# Tuning a nanobody against a DUF3618 domain-containing protein

The target is a DUF3618 domain-containing protein, and the sequence used here may be just one domain of it. The site is a helical surface with an adjoining loop, mixing hydrophobic and charged side chains.

Target sequence: MGDSKLNKKGLADLEKNIRQELKKAEAEANKAAGRETTPEAKARVFARVLRSHGVEDVNEAELRRKFSG

Starting binder, a 126-residue nanobody (VHH): QVQLQESGGGLVMTGGSLRLSCAVSGRTSSLLGVAWFRQAPGKEREFVSGMRLAGGSTYSADSVKDRFTISRDKTKNTVYLQMNSLKPEDTAVYYCAAINRKGRPFSTRSYFYGYWGQGTQVTVSS

Predicted complex (target, then binder):
């Protein structure tokens, strides 16, 4: 985020853009995970793709649980 | 760092009500929000309702938004889920989860939640 103060509309537009970039990153991560067979490998690759897009603090254990079911 | 403990689950008849509690302790100043998730047997864990701790904005899944209300008692560091007009399909283990503050919006994705309680069973009988 830049150093200038954003008004309410500018903040809403920024949040919308962040969500759009996350959805794009998730789509790529899901595609990569689809190429793996085990929940552990799916979770590892999913998290790696998200991190490559600057998305930090992804709970890999929760991803393993999610891909197990 | 952060611990979550759910309580208030139990057996209730269709149409009944329950209030779940989530006691939050530890370094709570680092949290963006708290949310409830649920998991029925053989189903994926799903977002139910959540809130930002600063400002109190709330978010609920469409399937529950007219029946469930999330609220907070800041003096007790406790988040509540009031569940009204309960249906058999609401039967699940309900989990409380917390998400750290980051430079991103509040999320319904379970894998952004770093802290989880052990869950409380809610059973709605017909």
């Amino acid at each position: 985020m830049g150093d200038s103060k954003l008004n309410k509309k500018g903040l809403a537009d920024l949040e919308k853009n962040i969500r759009q970039e996350l959805k794009k990153a998730e789509a790529e991560a899901n595609k990569a995970a689809g190429r793996e067979t085990t929940p552990e490998a799916k979770a590892r690759v999913f998290a790696r793709v998200l991190r490559s897009h600057g998305v930090e603090d992804v709970n890999e254990a929760e991803l393993r649980r999610k891909f197990s079911g | 760092q952060v611990q979550l403990q759910e309580s208030g689950g139990g057996l209730v008849m269709t149409g009944g009500s329950l209030r779940l509690s989530c006691a939050v302790s530890g370094r709570t100043s680092s949290l963006l929000g708290v949310a409830w998730f649920r998991q029925a047997p053989g189903k994926e864990r799903e977002f139910v309702s959540g809130m930002r701790l600063a400002g109190g904005s709330t978010y609920s899944a469409d399937s529950v938004k007219d029946r469930f209300t999330i609220s907070r008692d800041k003096t007790k560091n406790t988040v509540y889920l009031q569940m009204n007009s309960l249906k058999p399909e609401d039967t699940a283990v309900y989990y409380c989860a917390a998400i750290n503050r980051k430079g991103r919006p509040f999320s319904t994705r379970s894998y952004f939640y770093g802290y989880w309680g052990q869950g409380t069973q809610v059973t709605v009988s017909s």

Numbering runs sequentially along each chain rather than following an antibody scheme. The structures are computed, so every effect on binding here is a prediction, not a measurement.

The target's helices supply hydrophobic Ile18, Leu22, Phe46, Leu50 and Leu63, along with charged Glu15, Arg19, Glu26, Glu62, Arg65 and Lys66. Its loop runs from Val55 to Asn59. The nanobody approaches mainly through CDR3, and all swaps are in that loop unless noted. Each round is compared with the working design, the best one so far.

## Round 1: P105Y/Y111W

Binder Pro105 rests on target Ile18. Binder Tyr111 hydrogen-bonds to target Glu26, packs against Phe46, Val58 and Leu63, and pairs backbones with Asn59. The double swap is predicted to be damaging and is dropped.

Tyr105 adds contact with target Leu22. Trp111 keeps the backbone pairing and much of the packing, but loses the Glu26 hydrogen bond. Either larger ring may fit less well.

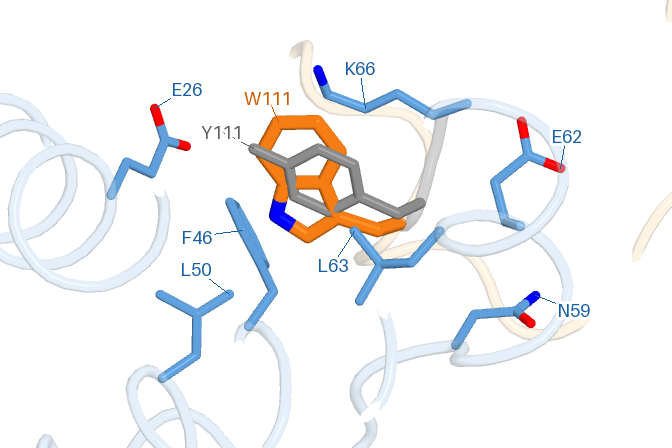
Y111W near target Glu26, Phe46 and Leu63, with the old side chain in gray, the new one in orange and the target's residues in blue. These views use one predicted model apiece and draw its polar contacts as dashes; the description keeps to bonds found in a majority of the models.

## Round 2: N100R/F106I/R109Q

Binder Asn100 and Phe106 have no consistent target contacts, while Arg109 forms a salt bridge with target Glu26. This trio is superior by the score and becomes the working design.

Arg100 forms a salt bridge with target Asp57, Ile106 grazes Arg19, and Gln109 only brushes Glu26. Binder Arg52 also gains a salt bridge to target Glu15. The new charge pairs may outweigh the lost one, but no single swap can take the credit.

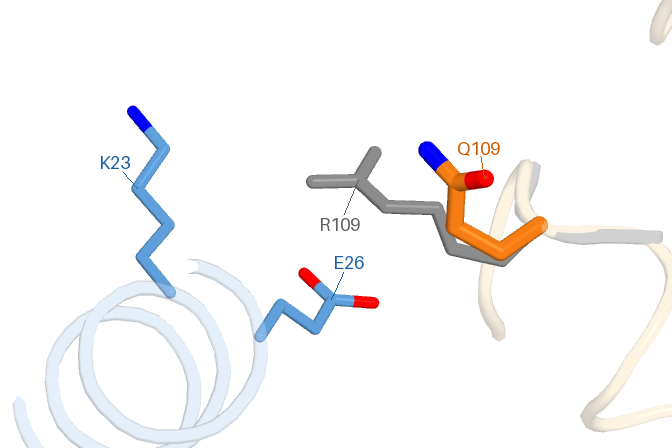
R109Q beside target Lys23 and Glu26.

## Round 3: F112Y

Binder Phe112 lies against target Glu26, Leu50 and Val55. Adding a hydroxyl to its ring is predicted to be strongly advantageous, and the swap is carried forward.

Tyr112 keeps that packing and hydrogen-bonds to target Glu26, while binder Arg104 regains a hydrogen bond to the target's Glu56 backbone. Tyrosine probably suits this boundary because its ring covers hydrophobic surface while its hydroxyl satisfies the neighboring carboxylate.

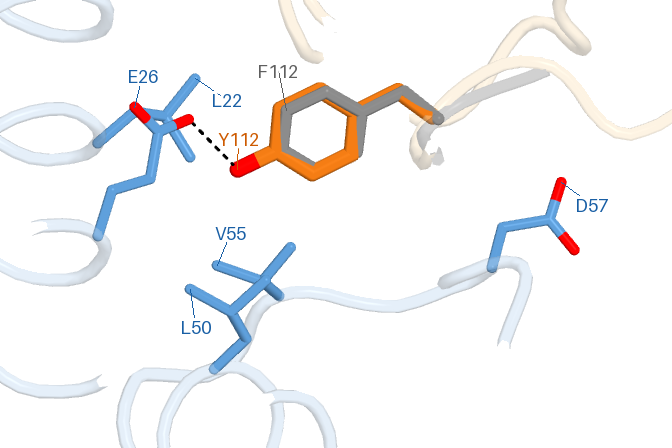
F112Y among target Leu22, Glu26, Leu50 and Val55.

## Round 4: Y59L/R104E/Y111R

Binder Tyr59, in CDR2, skims target Glu15 and Arg19, and Arg104 bonds to the target's Glu56 backbone. Tyr111 now sits among target Glu26, Phe46, Leu50, Leu63 and Lys66. The variant is far inferior by the score and is discarded.

No reliable binding pose emerges. Plausibly, Arg111 brings charge into a largely hydrophobic pocket, and Glu104 is repelled by the target's acidic loop.

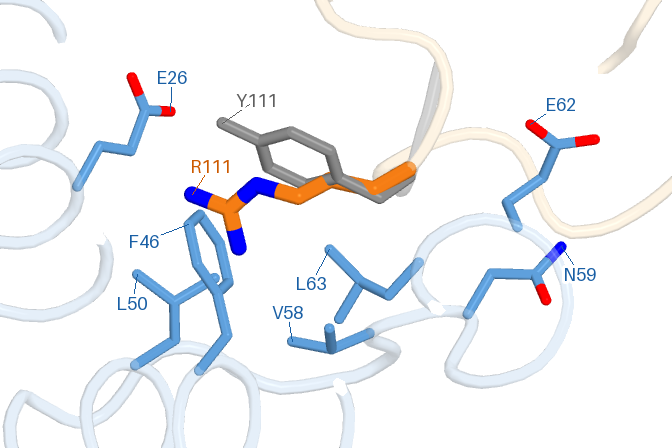
Y111R overlaid on the earlier design's pose, near target Phe46, Leu50 and Leu63.

## Round 5: Y59W/P105Y

Binder Tyr59 has only its light CDR2 contacts, whereas Pro105 lies against target Glu15, Ile18 and Arg19. Enlarging both is predicted to be severely damaging, so neither swap stays.

The nanobody docks differently. Trp59 meets target Leu14 and Asn17, and Tyr105 moves over to Glu26, Leu50, Val55 and Val58, roughly the region binder Tyr112 occupied. These contacts seem to replace the earlier interface rather than extend it.

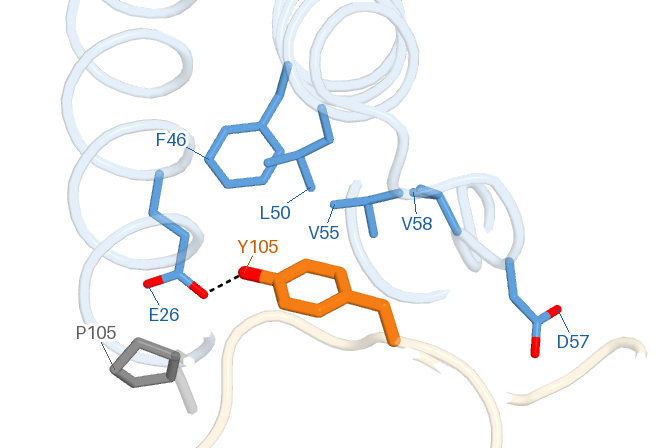
P105Y with the old binder overlaid on the new pose, near target Glu26, Leu50 and Val55.

## Round 6: P105V

Here binder Pro105, lying on target Glu15, Ile18 and Arg19, is swapped alone. Valine is far inferior by the score, and proline stays.

The model cannot place this variant with confidence. Valine is similar in size and also nonpolar, so the likely loss is proline's ring, which restricts the backbone and may hold CDR3 in shape.

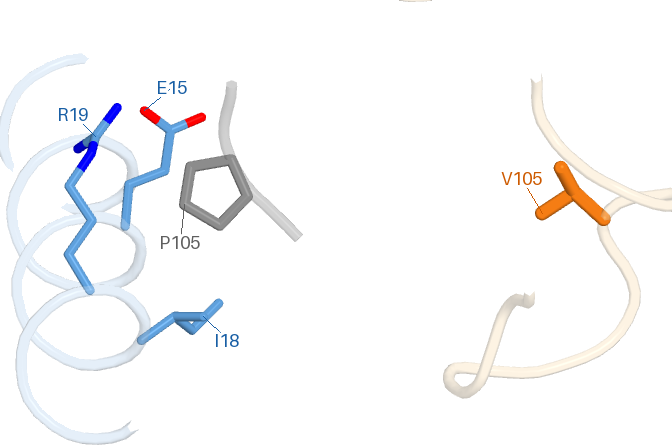
P105V overlaid on the earlier design's pose, beside target Glu15, Ile18 and Arg19.

## Round 7: R100K/S110Q

Binder Arg100 pairs with target Asp57, and Ser110 hydrogen-bonds to target Glu62. The prediction for these swaps is heavily damaging, and both are dropped.

There is no dependable pose to inspect. Lysine keeps the charge but lacks arginine's two-pronged hydrogen bonding, while glutamine may be too long for serine's spot. Either could be responsible.

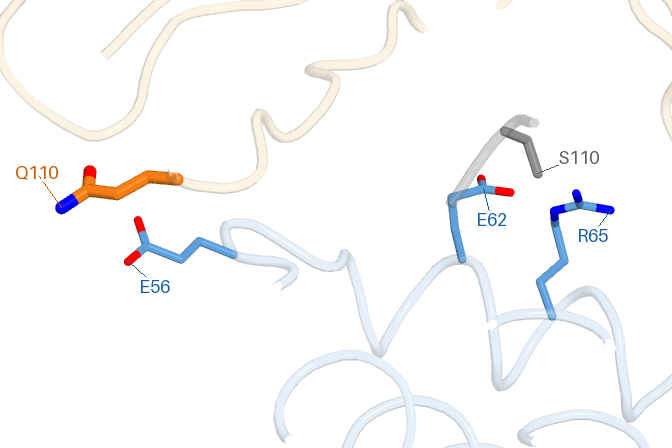
S110Q overlaid on the earlier design's pose, near target Glu56, Glu62 and Arg65.

## Round 8: P105N/Y111Q

Binder Pro105 covers target Ile18 and its neighbors, and Tyr111 fills the pocket formed by target Phe46, Leu50 and Leu63. By the score, the pair of amides is far inferior, leaving the working design unchanged.

Docking becomes uncertain. Polar amides are probably poor substitutes for rings on these hydrophobic surfaces, though their effects cannot be separated.

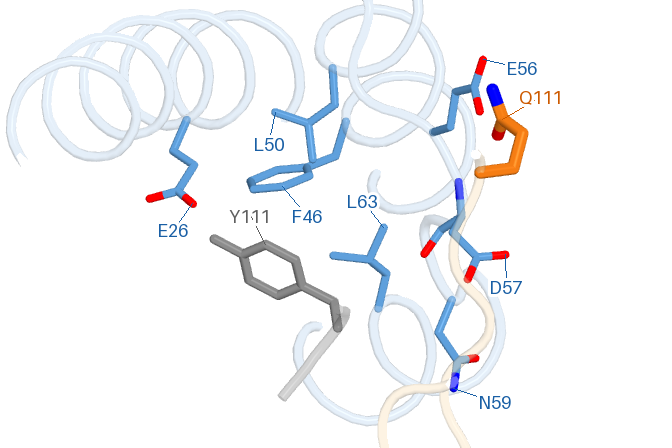
Y111Q overlaid on the earlier design's pose, near target Phe46, Leu50 and Leu63.

## Round 9: K102N/I106Y

Binder Lys102 leans on target Asp57, and Ile106 just reaches target Arg19. Together, the swaps are predicted to be very damaging and are not kept.

The pose shifts. Asn102 has no lasting contact, binder Arg104 loses its hydrogen bond, and Tyr106 lands on target Leu63. The new aromatic ring may be competing for the pocket that binder Tyr111 uses.

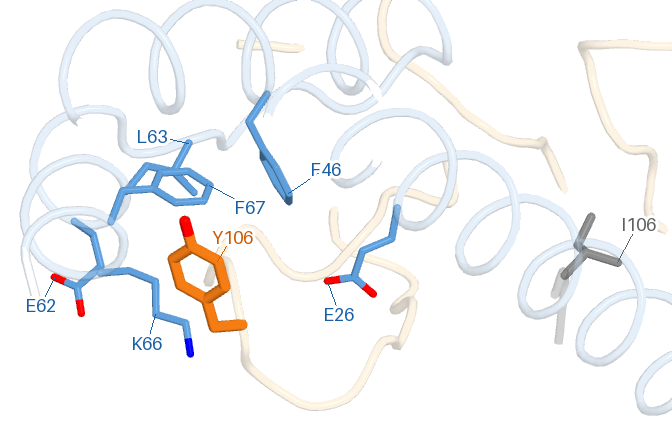
I106Y with the old binder overlaid on the new pose, near target Phe46, Leu63 and Lys66.

## Round 10: R104Y/Y111F/Y112I

Binder Arg104 bonds to the target's Glu56 backbone, Tyr111 occupies the Phe46 pocket, and Tyr112 hydrogen-bonds to target Glu26. This combination proves far inferior by the score and is set aside.

In a different pose, Tyr104 takes over target Glu26, Phe46, Leu50 and Lys66. Phe111 moves to the target's Glu15, Ile18 and Arg19, and Ile112 to its Asp3. The pocket again attracts a tyrosine, apparently at the expense of the overall arrangement.

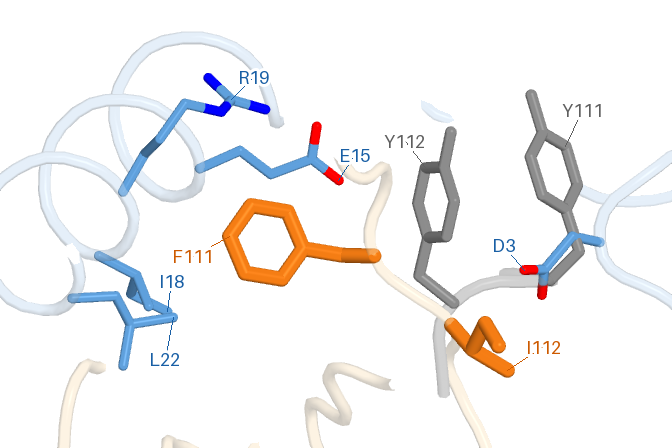
Y111F/Y112I with the old binder overlaid on the new pose, near target Asp3, Glu15, Ile18 and Arg19.

## Round 11: Y111D

Binder Tyr111 packs against target Phe46, Leu50 and Leu63 and pairs backbones with Asn59. Aspartate alone is predicted to be severely damaging, so tyrosine remains.

No convincing complex forms in the model. Aspartate would leave the pocket mostly empty and put negative charge near target Glu26. This single swap is the clearest evidence that the position matters.

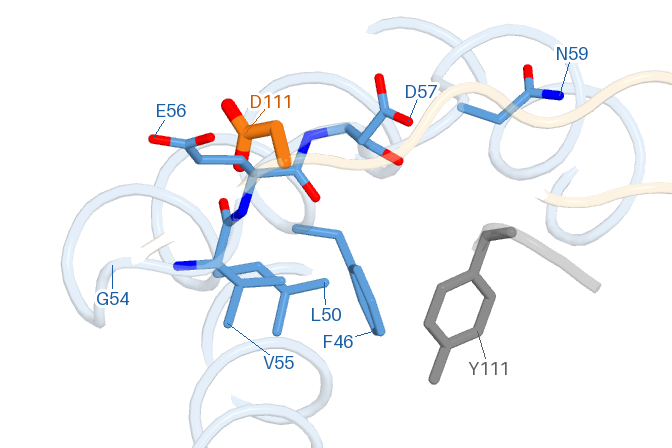
Y111D overlaid on the earlier design's pose, near target Phe46, Leu50 and Asn59.

## Round 12: S107L/G114S

Binder Ser107 makes no regular contact, and Gly114 grazes target Asn59. The pair is predicted to be advantageous, and both join the working design.

Leu107 lightly touches target Leu22, and Ser114 still only grazes Asn59. Binder Glu44 gains a salt bridge to target Lys66, and Ser110 packs against Glu62. Binder Arg52 loses both its salt bridge to target Glu15 and its unfavorable proximity to Arg19, while Arg104 loses its hydrogen bond. These mixed changes do not clearly explain the gain, though replacing glycine may stiffen the loop.

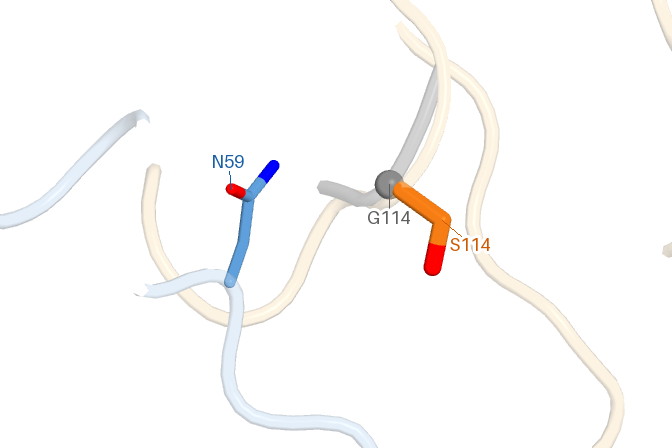
G114S beside target Asn59.

## Round 13: Y59Q/R104N/Q109K

In the updated working design, the binder's CDR2 Tyr59 rests on target Arg19, Arg104 on Glu15, and Gln109 on Glu26. The triple swap comes out far inferior by the score and is dropped.

Gln59 loses contact, Lys109 only skims target Glu26, and Asn104 moves to Leu22. Binder Pro105 slips off target Glu15 and Arg19, and the Glu44 salt bridge disappears. A weaker hold on that helix is a likely cause.

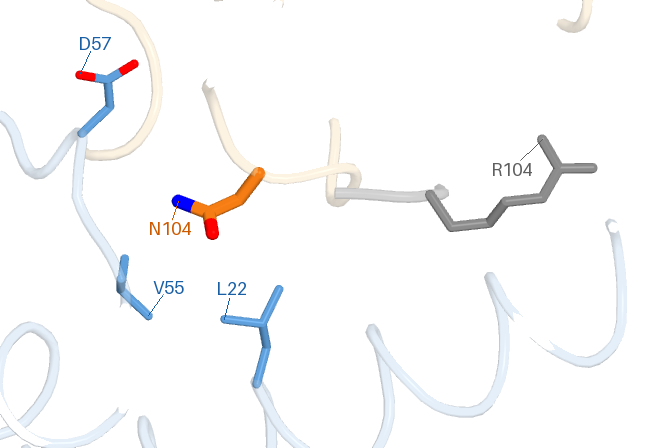
R104N with the old binder overlaid on the new pose, near target Leu22, Val55 and Asp57.

## Round 14: P105W/S110Y/Y111H

Binder Pro105 sits on target Ile18, Ser110 bonds to Glu62, and Tyr111 fills the Phe46 pocket. The set is predicted to be highly damaging, and none of it is kept.

The model finds no trustworthy pose. Two compact residues become bulky while the pocket receives a smaller, more polar ring, and any of these could spoil the fit.

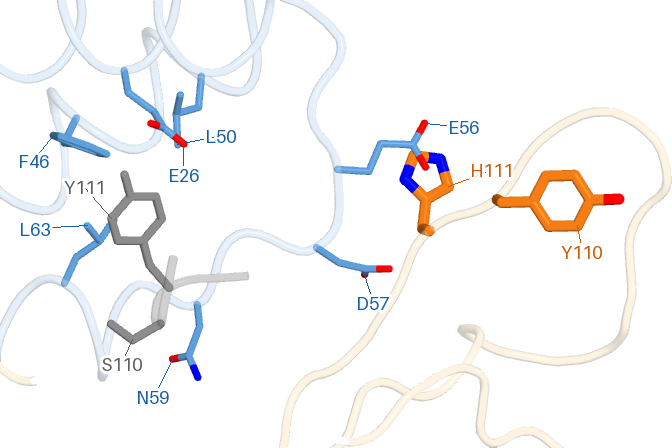
S110Y/Y111H overlaid on the earlier design's pose, near target Phe46, Leu50 and Asn59.

## Round 15: K102N

Binder Lys102 now makes only glancing contact with target Glu56. Asparagine is predicted to be tolerated, with essentially no change, and the working design keeps lysine.

Asn102 brushes target Glu56 and Asp57, so the charge seems dispensable here. That points toward I106Y as the problem in round 9, although the background has since changed.

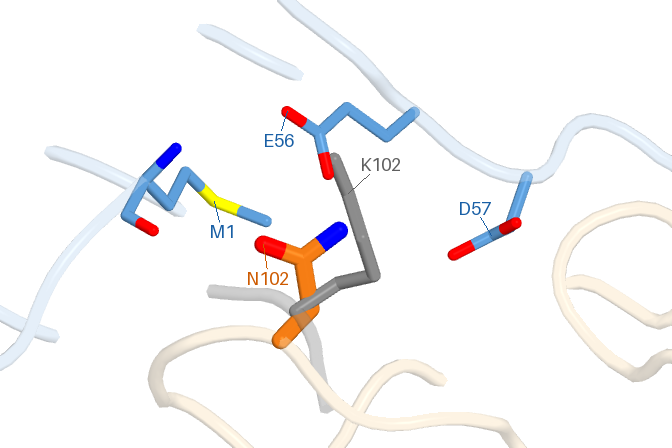
K102N near target Glu56 and Asp57.

## Round 16: Y112N

Binder Tyr112 hydrogen-bonds to target Glu26 and packs against Val55. The score rates asparagine far inferior, so the swap is dropped.

Asn112 bonds to the target's Asp57 backbone instead. Binder Arg104 finds target Glu21 and Gly54, but Pro105 loses Glu15, Ile18 and Arg19. Hydrogen bonding alone seems insufficient: the position likely needs tyrosine's reach and ring too.

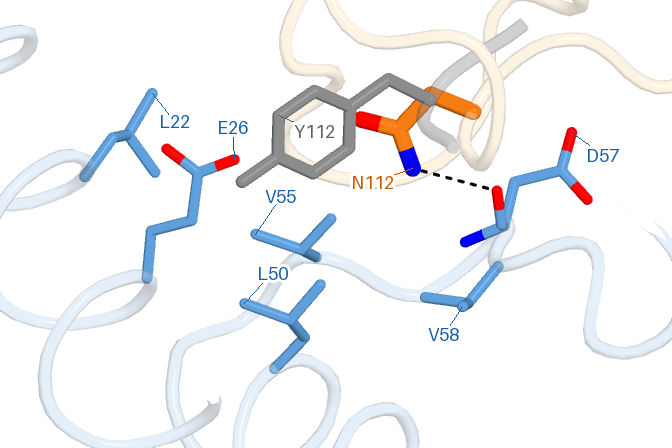
Y112N near target Glu26, Val55 and Asp57.

## Round 17: Y59A/I106T

In CDR2, binder Tyr59 packs against target Arg19, which also hydrogen-bonds to the backbone of binder Ile106. Shrinking both side chains is predicted to be very damaging, and both stay as they were.

Ala59 makes no sustained contact, Thr106 settles on target Leu22, and binder Pro105 again leaves its patch. As in round 13, losing Tyr59 accompanies slippage from this helix, but neither round isolates it.

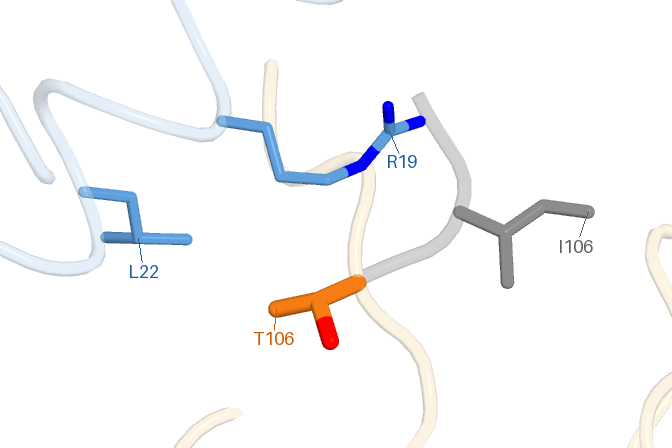
I106T near target Arg19 and Leu22.

## Round 18: S110A/Y111E/Y112F

Binder Ser110 bonds to target Glu62, Tyr111 fills the hydrophobic pocket, and Tyr112 bonds to target Glu26. This variant is far inferior by the score and is discarded.

Its placement is unreliable. The swaps remove two hydrogen-bonding hydroxyls and put an acid at position 111, echoing round 11 and reversing round 3.

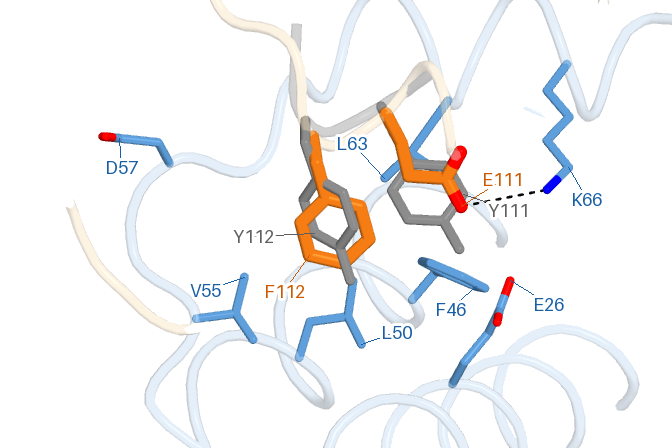
Y111E/Y112F overlaid on the earlier design's pose, near target Glu26, Phe46, Leu50 and Val55.

## The final design

The best design overall comes from round 12 and carries N100R/F106I/S107L/R109Q/F112Y/G114S. It is far superior to the start by the score, and its interface is predicted with confidence.

Final sequence: QVQLQESGGGLVMTGGSLRLSCAVSGRTSSLLGVAWFRQAPGKEREFVSGMRLAGGSTYSADSVKDRFTISRDKTKNTVYLQMNSLKPEDTAVYYCAAIRRKGRPILTQSYYYSYWGQGTQVTVSS

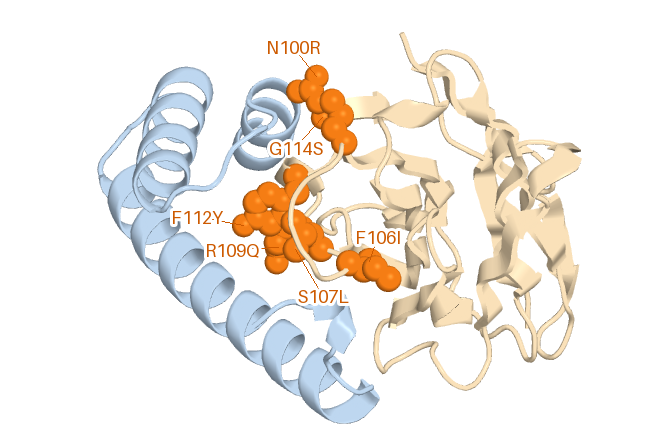
The final complex, with the target in pale blue, the binder in pale orange and the side chains that differ from the start as orange spheres.

## What this target wants from a binder

The predictions favor three CDR3 anchors. Binder Tyr111 fills the pocket of target Phe46, Leu50 and Leu63. Tyr112 covers target Val55 while its hydroxyl reaches Glu26. Pro105 lies on target Glu15, Ile18 and Arg19 and probably shapes the loop. Every variant replacing one of these residues fares worse, and single swaps confirm the pattern at all three positions.

Around them, the models favor binder Arg100 against target Asp57, a small hydrogen-bonding Ser110 against Glu62, and Tyr59 and Ile106 at Arg19, though these are tested only in combinations. Binder Tyr111 and Tyr113 make backbone hydrogen bonds to target Asn59, and framework Glu44 and Arg45 pair with target Lys66 and Glu62. Binder position 102 appears more forgiving.

The predictions argue against charged or small polar residues at binder position 111, losing the ring or hydroxyl at 112, and replacing Pro105. Extra aromatics at 104 to 106 also look risky, since they repeatedly turn up in the region the two tyrosines occupy, in poses predicted to bind much less well.